The starting design is an 84-residue minibinder, with strands flanked by helices, and it has no reliably predicted position on its target. That target is a secretion system C-terminal sorting domain-containing protein from Cytophagales. Every structure and outcome here is a computed view of the interface, with no laboratory measurement behind it.

Target sequence: MNTYQDSVKHLLNIEVGIKTLENVKVTLYNMFGQAVLSTITNISNGKVTLKVATLSHGTYQAHIQTADRLVVKRVVKQ

Starting design: ESIFDKLEKLVKEALKIFGGLKVKFFRSEDSLSVQIGNHVFAFLLSKGKIKMMFPEEEKEFESLEELKKYLEKQIKELEKKLKQ

Folding the sequences together gives this model.
């Protein structure tokens, strides 16, 4: 599992295989192809942490993007 | 018609050969990912080139036509393997 959650804080952690990188664009899409969250954040300790309190439970696709790399993860909010 | 509109059409045409595959597209301003069942691959526009990314490799293309030729070749190779 490349993701895990802290339900009390509504946090979604996505493991991305890059230990540290600043100013990455992260977008979550629902399964209808609609972007439901978009933010600029950092990769720290190989992961990106997103606040997902406003998202419905279900499956999403995450894009973690820099100028010349794109990491795509399938993630589930429980 | 954008480059990603053309890419979506190209992928859909390529996948008609396999019939019945469920394909989902996820698009941003400069990226497009494609989900087929549990498999995902993606396209990124970077420095005037198209990067196609698989789980363990990536390839760059100078144009949509170059990418089309590559995809047609890969489909022919897959068809050959399925008949063996």
């Amino acid at each position: 599992m490349n993701t895990y959650q802290d339900s009390v804080k509504h946090l979604l952690n996505i493991e991305v295989g890059i230990k540290t990188l600043e100013n990455v664009k992260v977008t979550l899409y629902n399964m209808f192809g609609q972007a439901v969250l978009s933010t600029i954040t950092n990769i720290s300790n190989g992961k990106v942490t997103l606040k997902v309190a406003t998202l419905s439970h279900g499956t999403y696709q995450a894009h973690i993007q820099t100028a010349d790399r794109l990491v795509v993860k399938r993630v589930v909010k429980q | 018609e954008s480059i990603f509109d053309k890419l979506e059409k190209l992928v859909k045409e390529a996948l008609k050969i396999f019939g019945g595959l469920k394909v989902k597209f996820f698009r941003s301003e400069d990226s497009l990912s494609v989900q087929i069942g549990n498999h995902v691959f993606a396209f990124l526009l970077s420095k005037g080139k198209i990067k196609m990314m698989f789980p363990e490799e990536e390839k760059e293309f100078e144009s949509l036509e170059e990418l089309k030729k590559y995809l047609e070749k890969q489909i022919k190779e897959l068809e050959k393997k399925l008949k063996q």

## Trial 1: Position 31

The first substitution is S to T at position 31, in the binder's second strand, where no contacts can yet be assigned. Predicted affinity falls. The variant also lacks a dependable placement, so contacts offer no explanation.

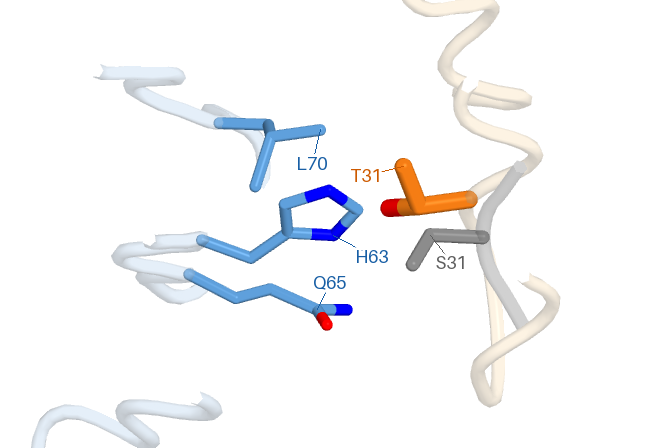
S to T at position 31 near target H63, Q65 and L70, with the old side chain gray, the new one orange and target residues blue. Dashes in these pictures mark polar contacts in a single prediction; the discussion ignores those that don't recur across predictions.

## Trial 2: Position 40

Again from the start, V to I at position 40 alters a third-strand residue with no assignable partner. Predicted affinity rises sharply, making this the running best. The binder now has a defined placement, with I40 against target V72. Isoleucine keeps valine's strand-friendly branching and adds a carbon, which probably improves the hydrophobic fit.

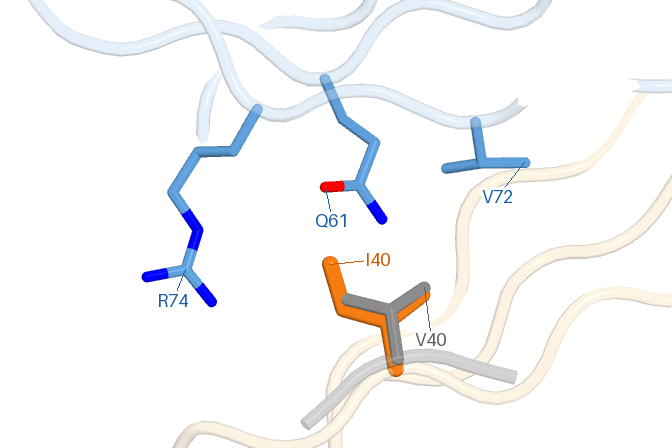
V to I at position 40, with target Q61, V72 and R74.

## Trial 3: Position 34

V to I at position 34 changes a second-strand residue with no consistent target contact. Predicted affinity rises, and the substitution is kept. I34 makes no lasting contact either, so any benefit may come from packing within the binder.

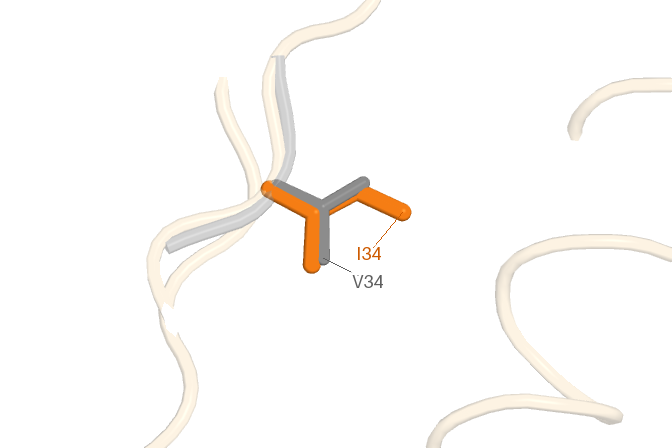
V to I at position 34, with no target residue close enough to draw.

## Trial 4: Position 32

L to F at position 32 replaces a second-strand leucine that only grazes target H63. The result is a fall in predicted affinity. F32 grazes H63 too, leaving the loss unexplained, though the ring may crowd its own neighbours.

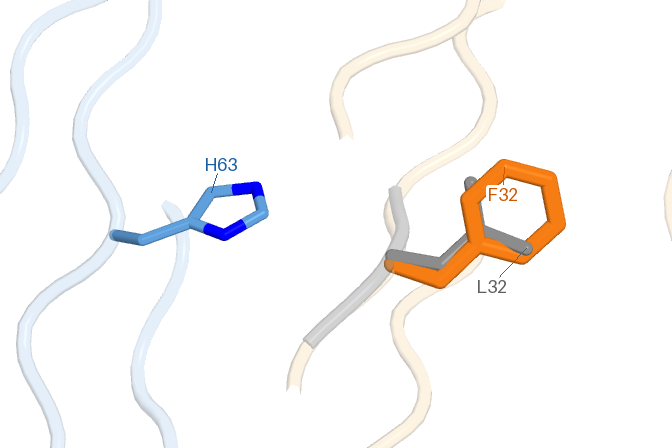
L to F at position 32, with target H63.

## Trial 5: Positions 26 and 42

This trial pairs F to K at position 26 with A to R at position 42. F26, in the first strand, rests against target Y29, M31, G33 and Q61, while A42, in the third, meets target V72. Predicted affinity falls steeply, and the binder's placement becomes uncertain. Both substitutions put charge where nonpolar side chains were packed, so either could be responsible.

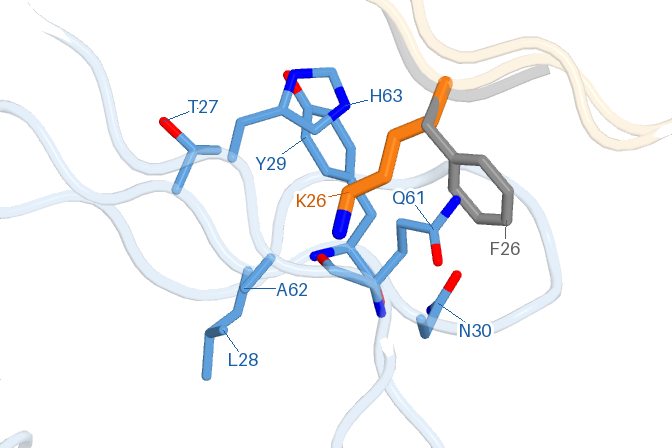
F to K at position 26, overlaid on the earlier design's pose, with target residues including Y29, N30 and Q61.

## Trial 6: Position 26

F to R at position 26 changes the ring beside target Y29, M31, G33 and Q61 on its own. Predicted affinity falls a long way. R26 still reaches Y29 and Q61 but leaves M31 and G33. It hydrogen-bonds to the backbone of target N30, as binder K24 now does to that of M31. Meanwhile binder S33 loses its packing with target H63 and V72, and binder A42 leaves V72. The new bonds apparently cannot replace a flat, hydrophobic ring that seats the neighbouring strands.

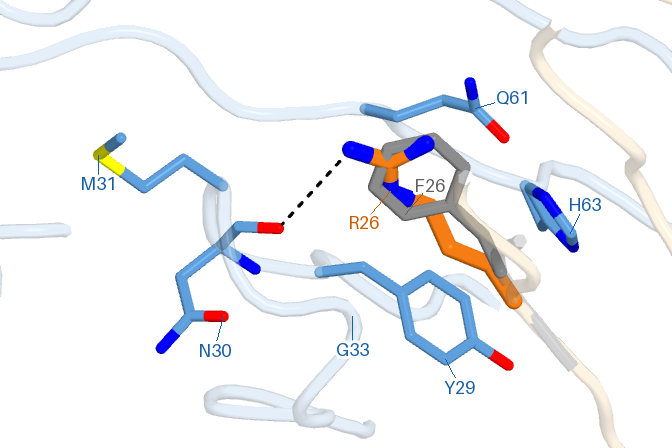
F to R at position 26, with target residues including Y29, N30, M31 and Q61.

## Trial 7: Position 51

K to H at position 51 replaces a fourth-strand lysine that hydrogen-bonds to the backbone of target D68. Predicted affinity falls. H51 holds no regular contact, probably because histidine lacks lysine's reach and dependable positive charge near this acidic loop.

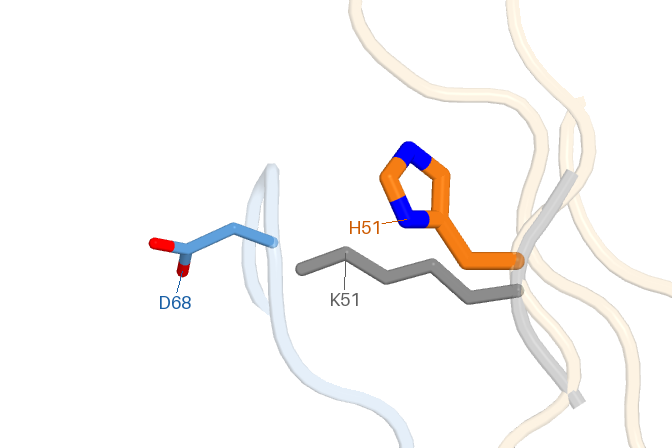
K to H at position 51, with target D68.

## Trial 8: Position 30

Binder D30, in a loop, forms a salt bridge with target K25 and a hydrogen bond with target Q65. With D to L at position 30, predicted affinity falls sharply. The binder no longer settles into a clear position. Leucine can make neither interaction, and may also suit the turn less well.

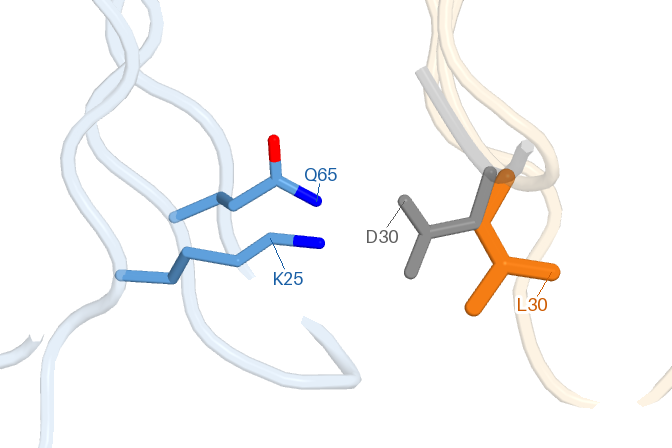
D to L at position 30, overlaid on the earlier design's pose, with target K25 and Q65.

## Trial 9: Positions 24 and 35

K to H at position 24 comes with Q to L at position 35. K24, in the first strand, lies against target M31, and Q35, in the second, skims target Q61 and R74. Predicted affinity rises, and both join the running best. H24 keeps the M31 packing and adds a hydrogen bond to its backbone, while L35 brushes M31. The pair may give methionine more suitable surroundings, but their contributions cannot be separated.

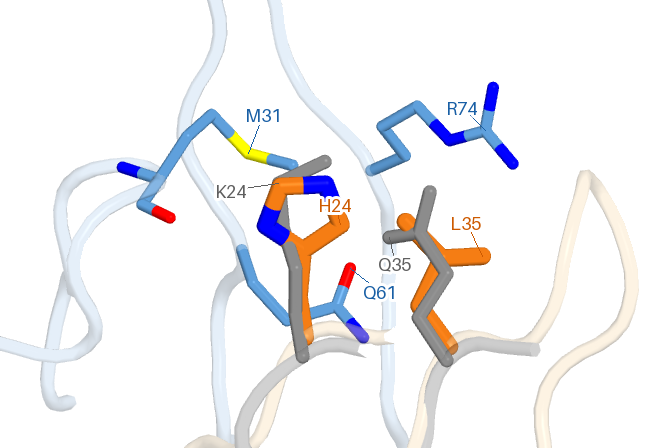
K to H at position 24 and Q to L at position 35, with target M31, Q61 and R74.

## Trial 10: Positions 26, 44 and 45

The substitutions are F to Y at position 26, L to R at position 44 and L to M at position 45. F26 occupies its patch around target Y29 and M31. In the third strand, L44 lies against target D68, R69 and L70, and L45 just reaches target A67. There is a large fall in predicted affinity, and no trustworthy placement remains. A buried hydroxyl at 26 or a positive charge near R69 could be costly, but no substitution is isolated.

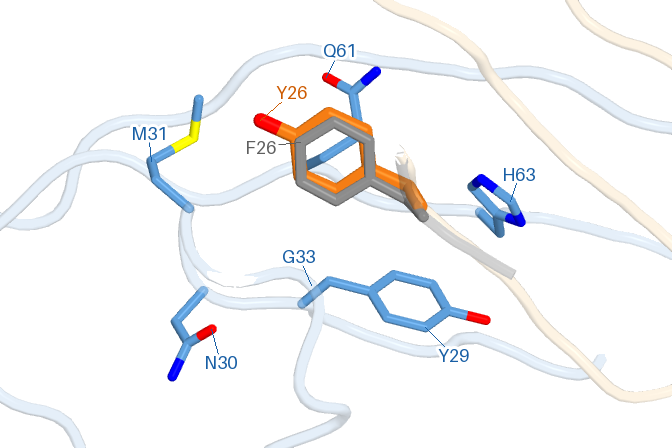
F to Y at position 26, overlaid on the earlier design's pose, with target residues including Y29, M31, G33 and Q61.

## Trial 11: Positions 35 and 44

L to Q at position 35 restores glutamine where leucine brushes target M31, and L to M at position 44 replaces the leucine against target D68, R69 and L70. Predicted affinity falls. Q35 hydrogen-bonds to target Q61, and M44 keeps leucine's partners and adds Q65. Binder N38 gains a hydrogen bond to target R74, and binder M53 meets target R69. However, binder S31 loses its bond to target H63 and its packing with L70, and binder S33 stops resting on H63. Gains around the edges may not repay a loosened centre.

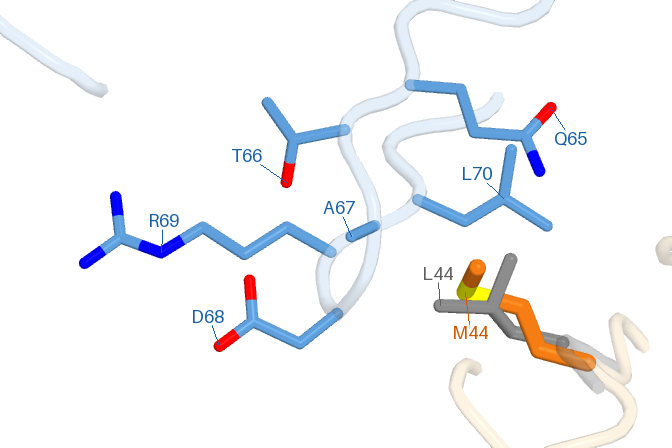
L to M at position 44, with target residues including Q65, D68, R69 and L70.

## Trial 12: Positions 31, 38 and 55

This trial combines S to T at position 31, N to E at position 38 and P to G at position 55. S31 now hydrogen-bonds to target H63 and Q65 and touches L70; the other two sit in loops without stable target contacts.

Predicted affinity rises, and all three are carried forward. T31 keeps H63 and L70 but loses the Q65 bond, E38 forms a salt bridge with target R74, and G55 stays clear. Binder K51 also recovers its bond to the target D68 backbone, which had lapsed. The new charge pair is a plausible cause, though untested alone. Threonine at 31 was unfavorable in trial 1, so its effect may depend on context or be outweighed here.

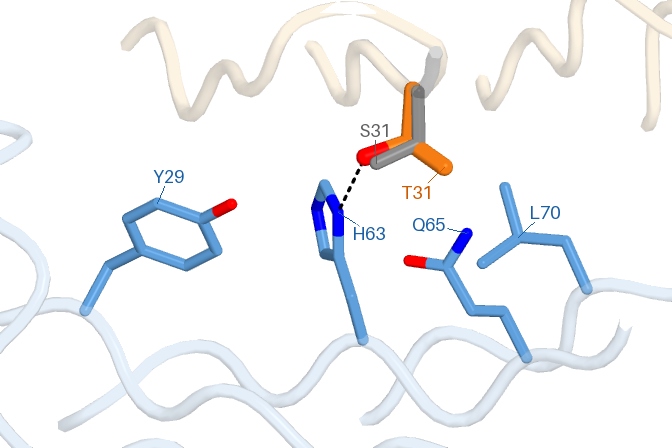
S to T at position 31, with target Y29, H63, Q65 and L70.

## Trial 13: Positions 1 and 72

E to M at position 1 and E to Y at position 72 alter the binder's first residue and second helix, neither regularly touching the target. Predicted affinity is essentially unchanged, and neither is kept. Both new residues stay off the interface, which probably explains this, although binder T31 picks up contact with target Q65.

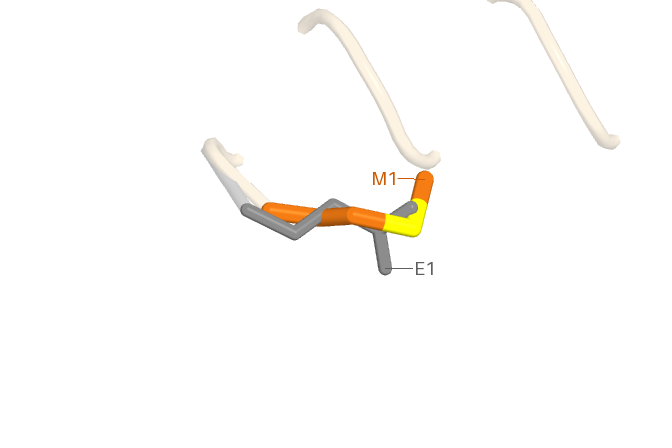
E to M at position 1, with no target residue close enough to draw.

## Trial 14: Position 29

E to P at position 29 changes a binder loop residue with no lasting target partner. Predicted affinity holds about level, so the running best stands. P29 has no partner either, and the loop seems to tolerate proline's rigidity.

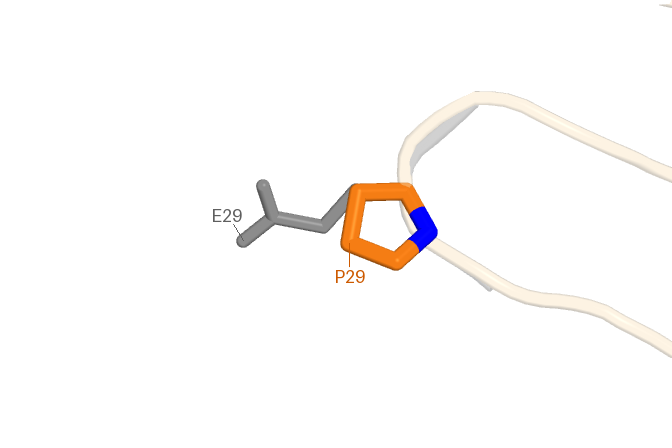
E to P at position 29, with no target residue close enough to draw.

## Trial 15: Positions 27 and 44

R to M at position 27 accompanies L to E at position 44. R27, in the first strand, grazes target Y29, while L44 covers target D68, R69 and L70. Predicted affinity falls heavily. M27 still grazes Y29, but E44 retains only L70, and binder S46 loses its hydrogen bond to the target A67 backbone. Glutamate is the likelier cause, since it trades hydrophobic surface for a charge that D68 may repel, but it is not tested alone.

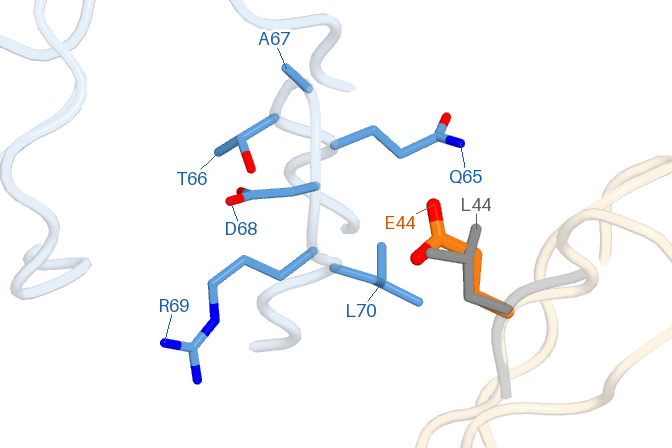
L to E at position 44, with target residues including A67, D68, R69 and L70.

## Trial 16: Position 56

E to D at position 56 shortens a loop side chain with no persistent target contact. Predicted affinity stays about the same, and glutamate is retained. D56 keeps the charge and likewise finds no partner, so the interface probably feels little difference.

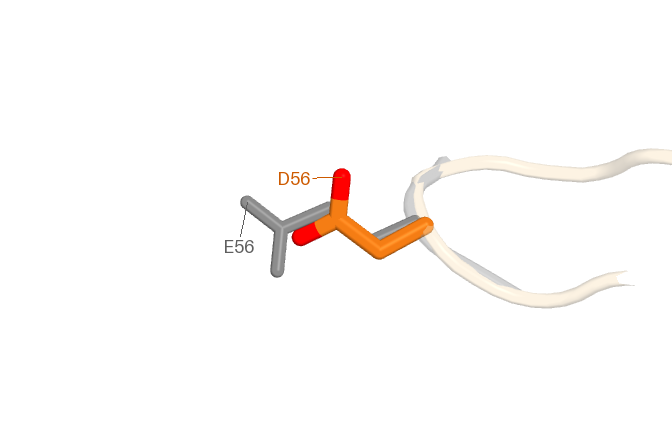
E to D at position 56, with no target residue close enough to draw.

## Trial 17: Positions 24, 46 and 57

The substitutions are H to Y at position 24, S to A at position 46 and E to D at position 57. H24 touches target M31 and hydrogen-bonds to its backbone, third-strand S46 bonds to the target A67 backbone, and fifth-strand E57 has no regular partner. Predicted affinity shows little change, and none is kept. Y24 still lies against M31, A46 skims A67, and D57 stays clear. Both hydrogen bonds disappear, suggesting that they matter little or that the substitutions compensate for each other.

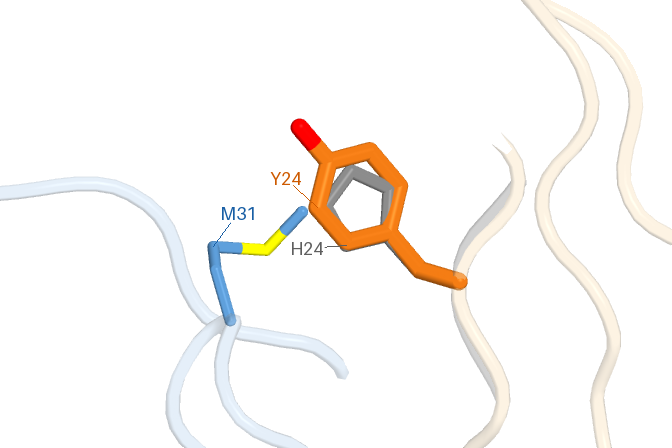
H to Y at position 24, with target M31.

## The overall best design

The design from trial 12 is the overall best, with a confidently modelled interface and predicted affinity far above the start. It carries H24, T31, I34, L35, E38, I40 and G55.

Final design: ESIFDKLEKLVKEALKIFGGLKVHFFRSEDTLSILIGEHIFAFLLSKGKIKMMFGEEEKEFESLEELKKYLEKQIKELEKKLKQ

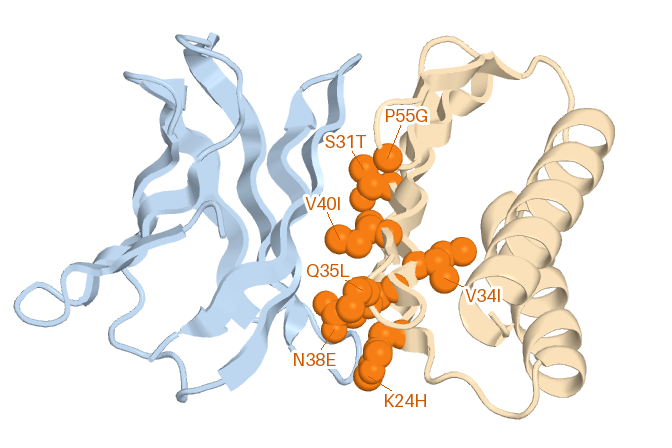
The whole final complex, with the target pale blue, the binder pale orange and side chains that differ from the start as orange spheres.

The predictions favor binder strands that present nonpolar side chains to the target's sheet and adjoining loops. These are phenylalanine at 26 against Y29, M31, G33 and Q61, isoleucine at 40 and alanine at 42 against V72, and leucine at 44 against D68, R69 and L70. Binder M53 also meets target L70, and a ring at 24 fits beside target M31. Between these patches, small hydroxyl side chains at 31 and 33 hydrogen-bond to target H63, with 33 also reaching Q61.

Around the edge, the predictions favor aspartate at 30 facing target Q65, glutamate at 38 facing target R74, and lysine at 51 reaching the target D68 backbone. They argue against arginine at 26, leucine at 30, phenylalanine at 32 and histidine at 51. Charges at 42 or 44 are also best avoided, although that evidence comes only from combined substitutions.